Designing a minibinder against a Rhizobium DUF4440 protein

The target is a DUF4440 domain-containing protein from Rhizobium, or possibly one domain of it: MNRQTAETIIALEQCLHQPAIRTAQDRVTHLLAEDFIEFGSSGRIFDRQTTVAALAAETPSVPDERLETLDYVVKELAGEVVLITYRARRTGSWTGSIRETLRSSIWAFRDGRWQMIFHQGTIVPSA

The starting binder has 79 residues in three helices: DEEFFRRLRQRMRGPLSDDAYVAAVDDLTEYLMARERRRRGLAGIPPSQWSGALRREDRRLRRRFRRMAEEIVEEMMQQ

Folding the sequences together gives this model.
């Protein structure tokens, strides 16, 4: 897998972190595959339609909440199938506590574009 | 208080993304922890001055309150 593809996948993943994109149903629908599945860190399961609806319903901004993503690893699983893993840190509005999750997504090149086919979040317990 | 829970219920009126669910649970957990610390007389004492045993107990209580918060949020989502 070349470096340009890895950079593209990271950029696509980061698009879905932006509040303006998350609340834009057509933008999210375009990034997700028709057969997309998410296993949420809450244990809930989402498909493309329910993910699009849930993201559209998010509160547009929380002034004190910040998202940081780091430790990206991009790995080619097969031709045109890529795994990306990373750590997400959110600073909450209460006491400035940090909430961390481990994230994984699988992107597949379909119909001339990269589409996310799977996402999973895992809560990192506080020490 | 009634205002915290009224605002929390308002957040539950639509479908919740996984991130929004976790945020709601975290906010409720912190609310319950703050209330418990006040009840125990710890609200004015910085955690840096707590003993190791007290900090360990606080972490244990936080895990319990997080589980309770998950149940409360999930119940609100069904209403």
């Amino acid at each position: 897998m070349n470096r340009q593809t890895a950079e593209t996948i990271i950029a696509l993943e980061q698009c879905l972190h932006q509040p303006a994109i998350r609340t834009a149903q057509d933008r999210v629908t375009h990034l997700l595959a028709e057969d997309f599945i998410e296993f949420g860190s809450s244990g809930r399961i989402f498909d493309r339609q329910t993910t699009v609806a849930a993201l559209a319903a998010e509160t547009p901004s929380v002034p004190d909440e910040r998202l940081e993503t780091l430790d990206y690893v991009v790995k080619e699983l097969a031709g045109e199938v890529v795994l990306i893993t990373y750590r997400a840190r959110r600073t909450g509005s209460w006491t400035g506590s940090i909430r961390e999750t481990l994230r994984s997504s699988i992107w597949a090149f379909r119909d001339g574009r990269w589409q996310m086919i799977f996402h999973q979040g895992t809560i990192v317990p506080s020490a | 208080d009634e205002e915290f829970f009224r605002r929390l219920r308002q957040r539950m009126r639509g479908p919740l993304s996984d991130d929004a669910y976790v945020a709601a649970v975290d906010d409720l957990t912190e609310y319950l922890m703050a209330r418990e610390r006040r009840r125990r007389g710890l609200a004015g004492i910085p955690p840096s001055q707590w003993s190791g045993a007290l900090r360990r107990e606080d972490r244990r209580l936080r895990r319990r309150f997080r589980r309770m918060a998950e149940e409360i949020v999930e119940e609100m989502m069904q209403q």

The site on the target includes a strand and loop running from Glu38 to Phe46, a helical stretch around Ala54, the arginines Arg22, Arg90, Arg99 and Arg103, a loop bearing Trp94, and the tail ending at Ala127. Every structure and binding outcome here is computed, and none is measured. Each mutant is made from the best design so far and compared with it.

1. Do F4I, R11G and Y21S together push the binder's affinity up or down? Prediction: down, by a long way. In the starting binder, Phe4 of helix 1 rests against target Trp94, Tyr21 of helix 2 lies on target Ser42, and Arg11 has no steady partner. The mutant has no reliable placement on the target. Losing two aromatic rings could matter, as could putting a flexible glycine in a helix, but their effects cannot be separated. The starting design stays.

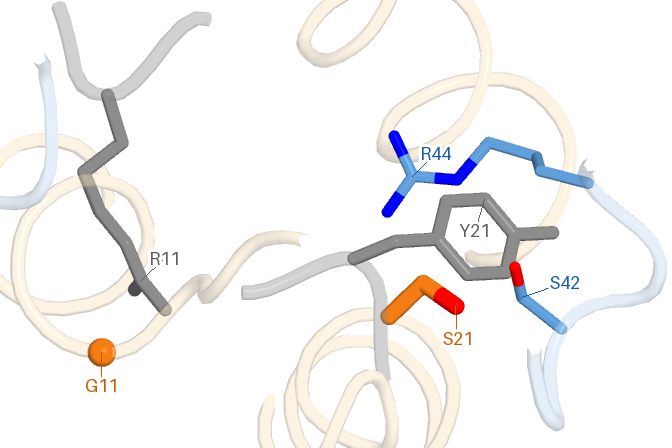
Y21S and R11G near target Ser42 and Arg44, with old side chains in gray, new ones in orange and target residues in blue. These views use one predicted model apiece and draw its polar contacts as dashes; the discussion ignores those that don't recur across predictions.

2. Does V22L compromise binding relative to the best design so far? Prediction: no, it improves it. Val22, in the binder's helix 2, only grazes target Ser41. Leucine reaches further and settles against target Ser41, Arg99 and Ile123. The extra carbon probably fills space that valine leaves open, and leucine also suits a helix better. V22L is carried forward.

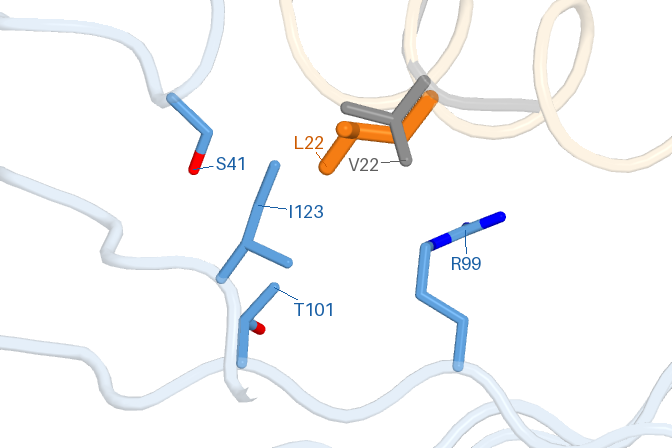
V22L with target Ser41, Arg99, Thr101 and Ile123.

3. How would you characterise the effect of R63M on binding? Prediction: neutral, with binding essentially unaltered. Arg63, in the binder's helix 3, donates a hydrogen bond to the backbone of target Ala127. Methionine cannot do this and finds no lasting contact. A bond to the very end of a chain, likely mobile and exposed to water, may be worth little. Arg63 stays.

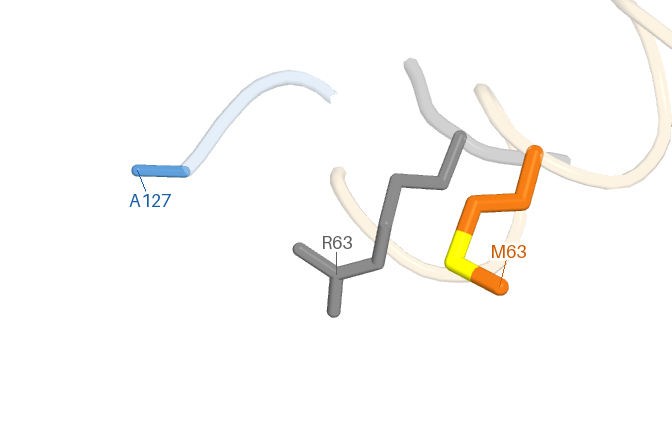
R63M with target Ala127.

4. Would dropping A23R from the panel mean missing a better binder? Prediction: no, it binds about the same. Ala23, in the binder's helix 2, just brushes target Arg99. The new arginine lies against target Arg90, bringing two positive charges close, while binder Leu22 loses its contact with Arg99. The added packing may be offset by these costs. The change is not kept.

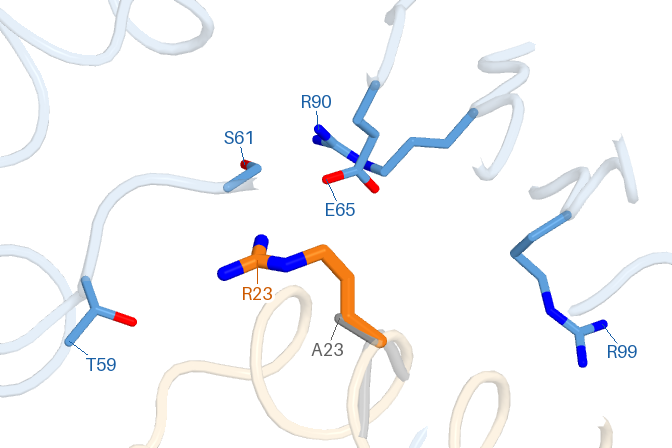
A23R with target Thr59, Ser61, Glu65, Arg90 and Arg99.

5. What does R63Y do to binding? Prediction: nothing notable; binding holds steady. The hydrogen bond from binder Arg63 to the backbone of target Ala127 disappears again, and tyrosine gains no regular partner. An aromatic ring fares like methionine, which suggests that this position contributes little. The best design so far still carries V22L alone.

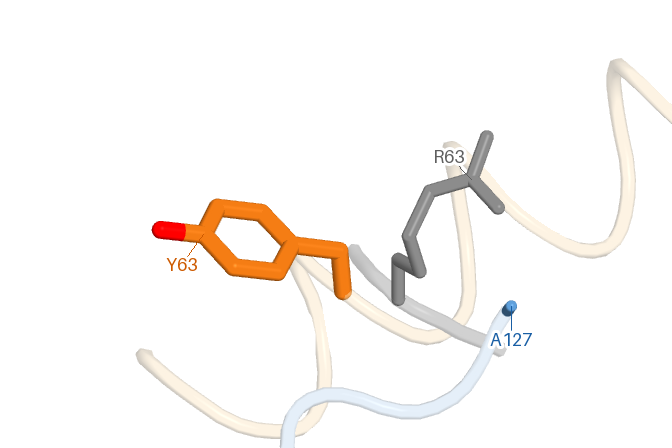
R63Y with target Ala127.

6. In which direction does R66W move affinity? Prediction: up. Arg66, in the binder's helix 3, has no steady contact, whereas tryptophan lies against target Arg99 and Ile123. Its broad ring suits both the nonpolar isoleucine and the long arginine side chain, which plausibly explains the gain. Elsewhere, binder Ala34 meets target Trp94 and binder Arg62 forms hydrogen bonds to target Thr95 and Ser97, while Leu22 gives up Arg99. R66W is carried forward.

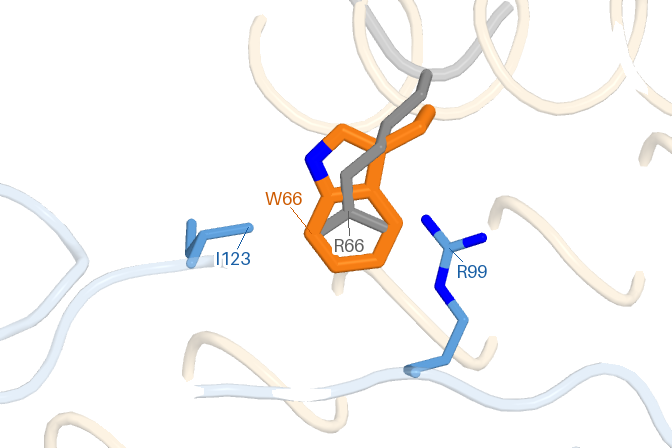
R66W with target Arg99 and Ile123.

7. Do E2A, R11Q and D26A together compromise binding? Prediction: no, they improve it. Binder position 2 makes no steady contact before or after. Gln11, unlike the arginine it replaces, nestles against target Thr59, Ser61 and Trp94. Ala26 surrenders the aspartate's salt bridge to target Arg99 and only skims that residue and Ser97. Binder Phe4, Arg7 and Leu8 now gather on Trp94, while the contacts just gained by Ala34 and Arg62 vanish. A closer fit of helix 1 around the tryptophan may outweigh these losses, though no single change can be credited. All three are carried forward.

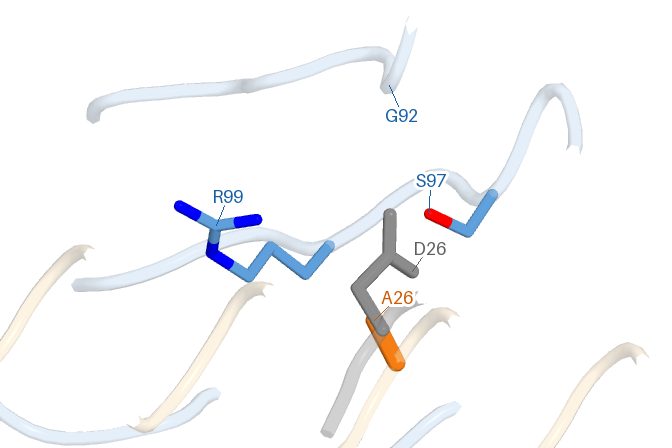
D26A with target Gly92, Ser97 and Arg99.

8. How is the effect of R59V best described? Prediction: neutral; binding stays about level. Arg59, in the binder's helix 3, both touches target Ala127 and hydrogen-bonds to its backbone. Valine keeps only the touch, and binder Arg63 picks up a bond to the backbone of target Ser126. The new bond may compensate, or bonds to this tail may simply count for little. Arg59 stays.

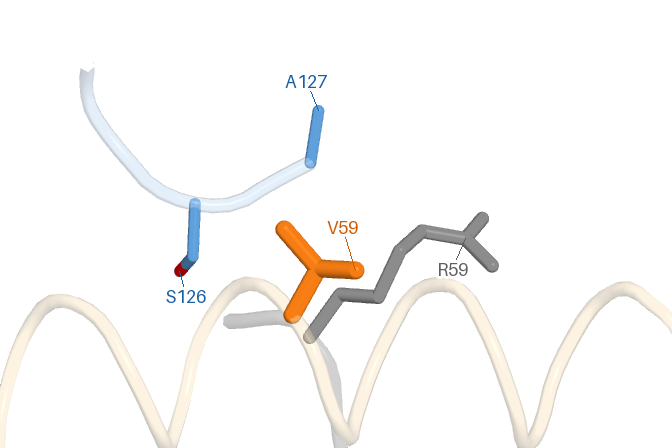
R59V with target Ser126 and Ala127.

9. If D27R were left out, would a better binder be missed? Prediction: no, binding declines. Asp27, in the binder's helix 2, sits against target Trp94 and Thr95 and hydrogen-bonds to Thr95 and Ser97. Arginine loses all of this and barely reaches target Ser61 and Val62. Binder Ala26 moves against target Arg99, but Phe4, Arg7 and Leu8 all leave Trp94. The short carboxylate, a good partner for hydroxyl groups, probably holds this target loop where helix 1 can meet it. Asp27 stays.

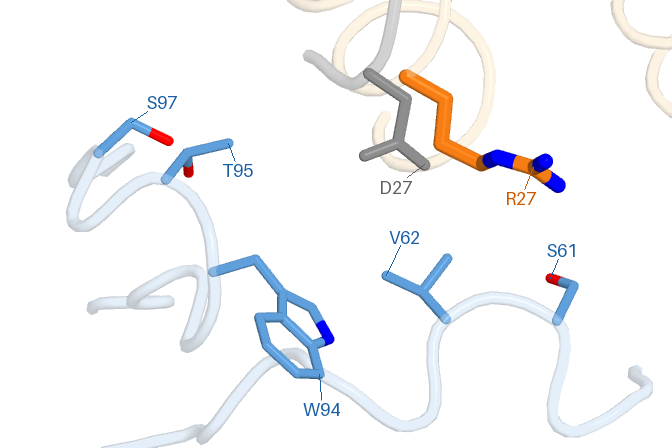
D27R with target Ser61, Val62, Trp94, Thr95 and Ser97.

10. What happens to binding with Y21K? Prediction: very little. Binder Tyr21 rests on target Ser42. Lysine preserves that contact, adds a hydrogen bond to Ser42 and lies along target Arg44, whose positive charge it shares. Binder Asp18 gains contact with target Phe46 but loses a hydrogen bond to Ser42, and Leu22 slips off Ser41. These gains and losses seem to cancel, so a ring is apparently not required here. Tyr21 stays.

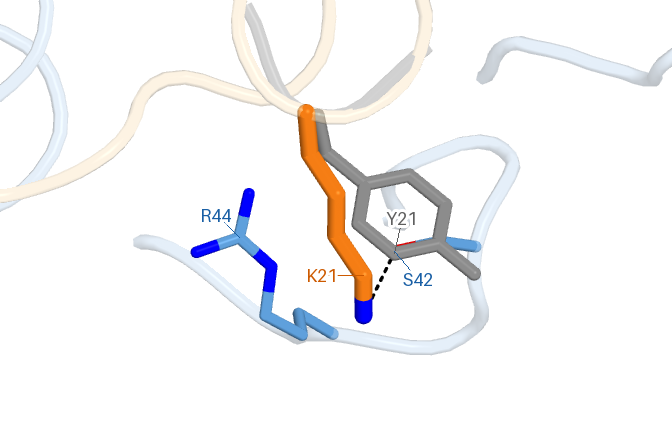
Y21K with target Ser42 and Arg44.

11. Does D18Y raise or lower affinity? Prediction: it lowers it sharply. Asp18, at the start of the binder's helix 2, tucks against target Gly40 and Ser41 and hydrogen-bonds to both the backbone and the side chains of Ser41 and Ser42. With tyrosine, no convincing complex emerges. A bulky ring probably cannot fit this small polar cradle or reproduce its bonds, and removing the negative charge near target Glu38 does not make up for it. Asp18 stays.

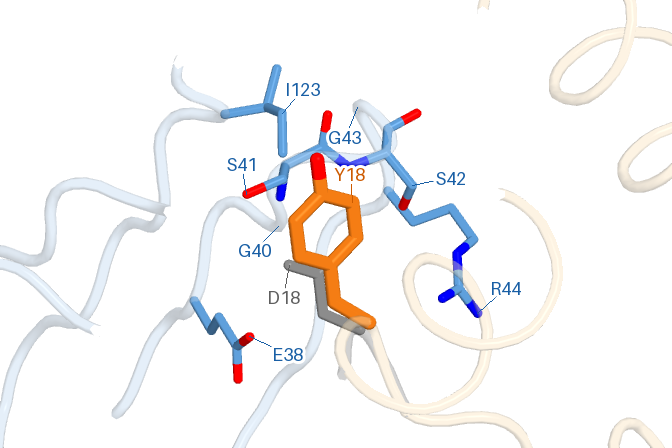
D18Y laid onto the earlier design's pose, with target Glu38, Gly40, Ser41, Ser42, Gly43, Arg44 and Ile123.

12. Is binding compromised by Q10L? Prediction: yes, severely. Gln10, in the binder's helix 1, makes only glancing contact with target Thr59, yet the leucine mutant has no dependable binding position. So slight a contact does not explain so large an effect. Gln10 stays.

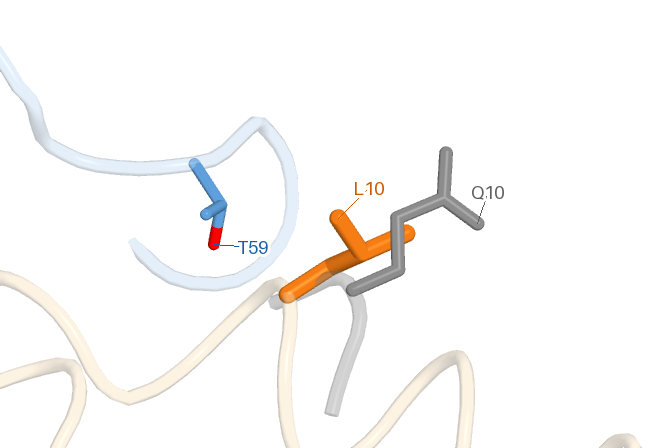
Q10L laid onto the earlier design's pose, with target Thr59.

13. How would you sum up the combined effect of R7I, R13F and D18Q? Prediction: strongly unfavourable. Beforehand, binder Arg7 leans on target Trp94, Arg13 in the following loop grazes target Ala57, and Asp18 bonds to target Ser41 and Ser42. Afterwards, the binder cannot be placed with confidence. Glutamine is longer than aspartate and uncharged, so it may miss those bonds, which would fit the result for D18Y. The other two changes could also be responsible. None is kept.

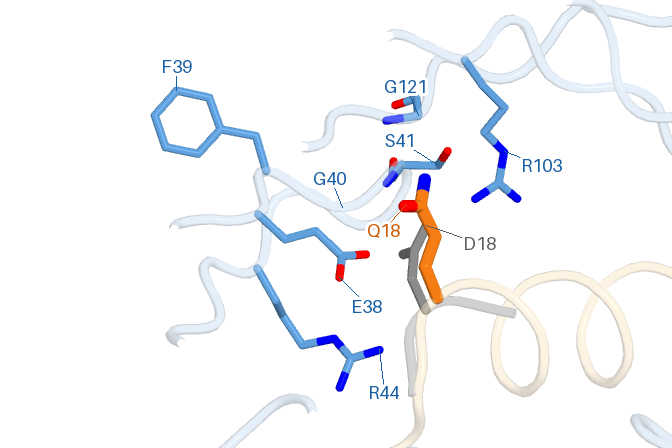
D18Q laid onto the earlier design's pose, with target Glu38, Phe39, Gly40, Ser41, Arg44, Arg103 and Gly121.

14. Would skipping L16F mean overlooking a better binder? Prediction: no, binding falls steeply. Leu16, in the loop between the binder's first two helices, makes a backbone hydrogen bond to target Arg44. The phenylalanine mutant finds no trustworthy docking position. It has the same backbone groups, so that bond alone does not explain the result; the larger, stiffer side chain may displace the loop. Leu16 stays.

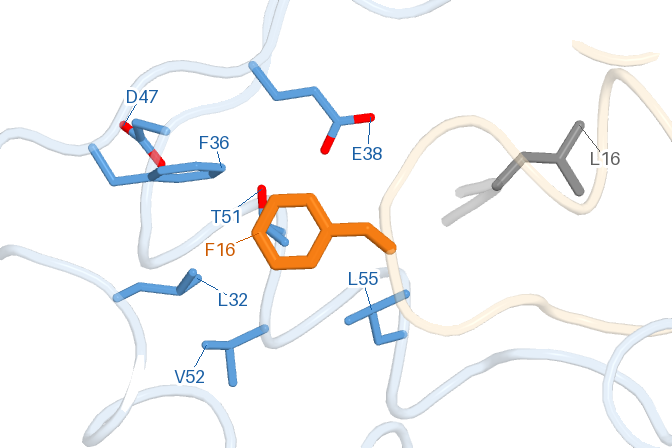
L16F laid onto the earlier design's pose, with target Leu32, Phe36, Glu38, Asp47, Thr51, Val52 and Leu55.

15. What do F4L, Y21F and R62M together do to binding? Prediction: they weaken it greatly. Binder Leu4 loses the hold that Phe4 has on target Trp94. Phe21 still rests on target Ser42, and Met62, like Arg62, only brushes target Ser126. Binder Leu8 and Gln11 also leave Trp94, and Asp19 loses a backbone hydrogen bond to target Arg99, although Asp18 gains contact with Phe46. The loosened cluster around Trp94 points towards F4L, but that change is not tested alone. None is kept.

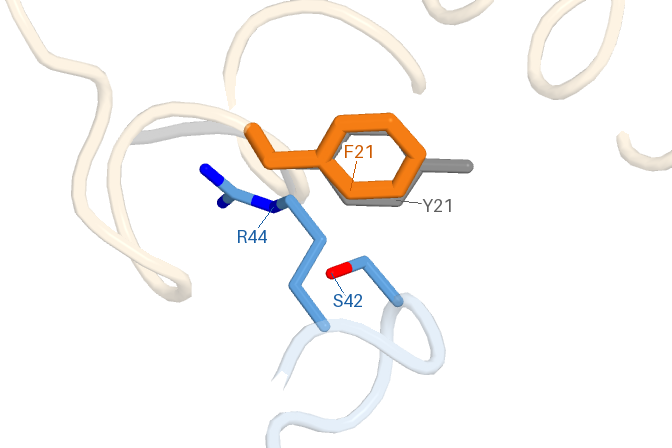
Y21F with target Ser42 and Arg44.

16. Does R63H send affinity up or down? Prediction: neither, it seems. In the best design so far, binder Arg63 only skims target Ser126 and Ala127. Histidine forms a hydrogen bond to the Ser126 backbone. As with methionine and tyrosine here, the result suggests that making or breaking a bond to this tail matters little. Arg63 stays.

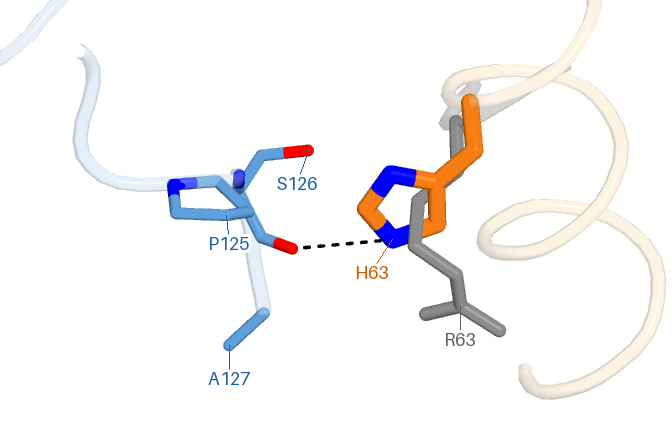
R63H with target Pro125, Ser126 and Ala127.

17. Does L8Q compromise binding? Prediction: yes, by a wide margin. Leu8, in the binder's helix 1, presses against target Trp94. With glutamine, no credible bound arrangement appears. A polar amide is probably a poor substitute for leucine against the tryptophan ring, and it may also disturb packing between the binder's own helices. Leu8 stays.

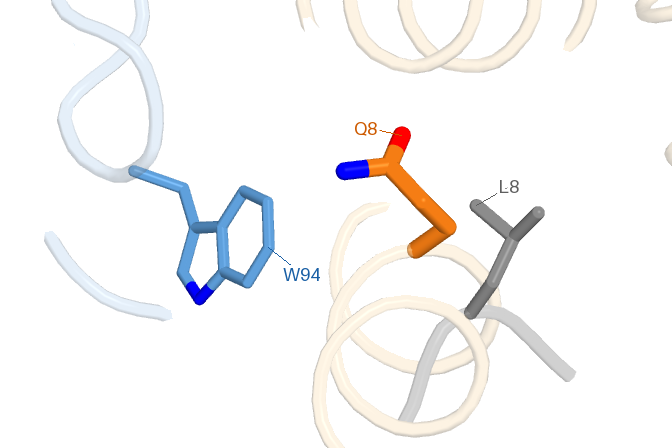
L8Q with target Trp94.

The best design overall is mutant 7, which carries E2A, R11Q, V22L, D26A and R66W. It is predicted to bind far better than the start, and its interface is modelled with confidence.

Its sequence is: DAEFFRRLRQQMRGPLSDDAYLAAVADLTEYLMARERRRRGLAGIPPSQWSGALRREDRRLRRRFWRMAEEIVEEMMQQ

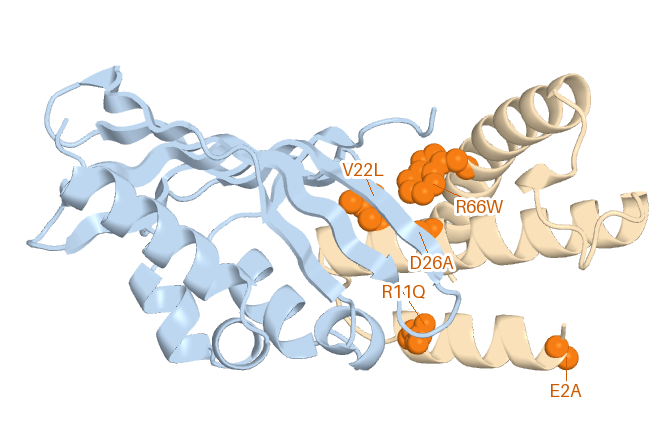
The whole final complex, with the target in pale blue, the binder in pale orange and side chains that differ from the start as orange spheres.

What does this target want from a binder? The predictions favor a small carboxylate at binder position 18, bonded to target Ser41 and Ser42, and leucine at 16, in a loop whose backbone bonds to target Arg44. Next to these, binder Asp19 forms salt bridges with target Arg22, Arg90 and Arg103, and Ser17 bonds to target Arg44 and Glu58, though neither is varied.

They also favor enclosing target Trp94. Binder Leu8 and Asp27 have the clearest support, the first as a nonpolar partner and the second as a short hydrogen-bond acceptor for target Thr95 and Ser97. Phe4, Arg7 and Gln11 complete the cluster but are changed only in combinations. Larger hydrophobic side chains are preferred at 22 and 66, with leucine against target Ser41 and Arg99 and tryptophan against Ile123.

The changes to avoid, on these predictions, are bulky rings at 16 or 18, a polar amide at 8, arginine at 27 and, for unclear reasons, leucine at 10. Lysine at 21, arginine at 23 and the substitutions at 59 and 63 facing the target's tail are tolerated, but bring no predicted gain.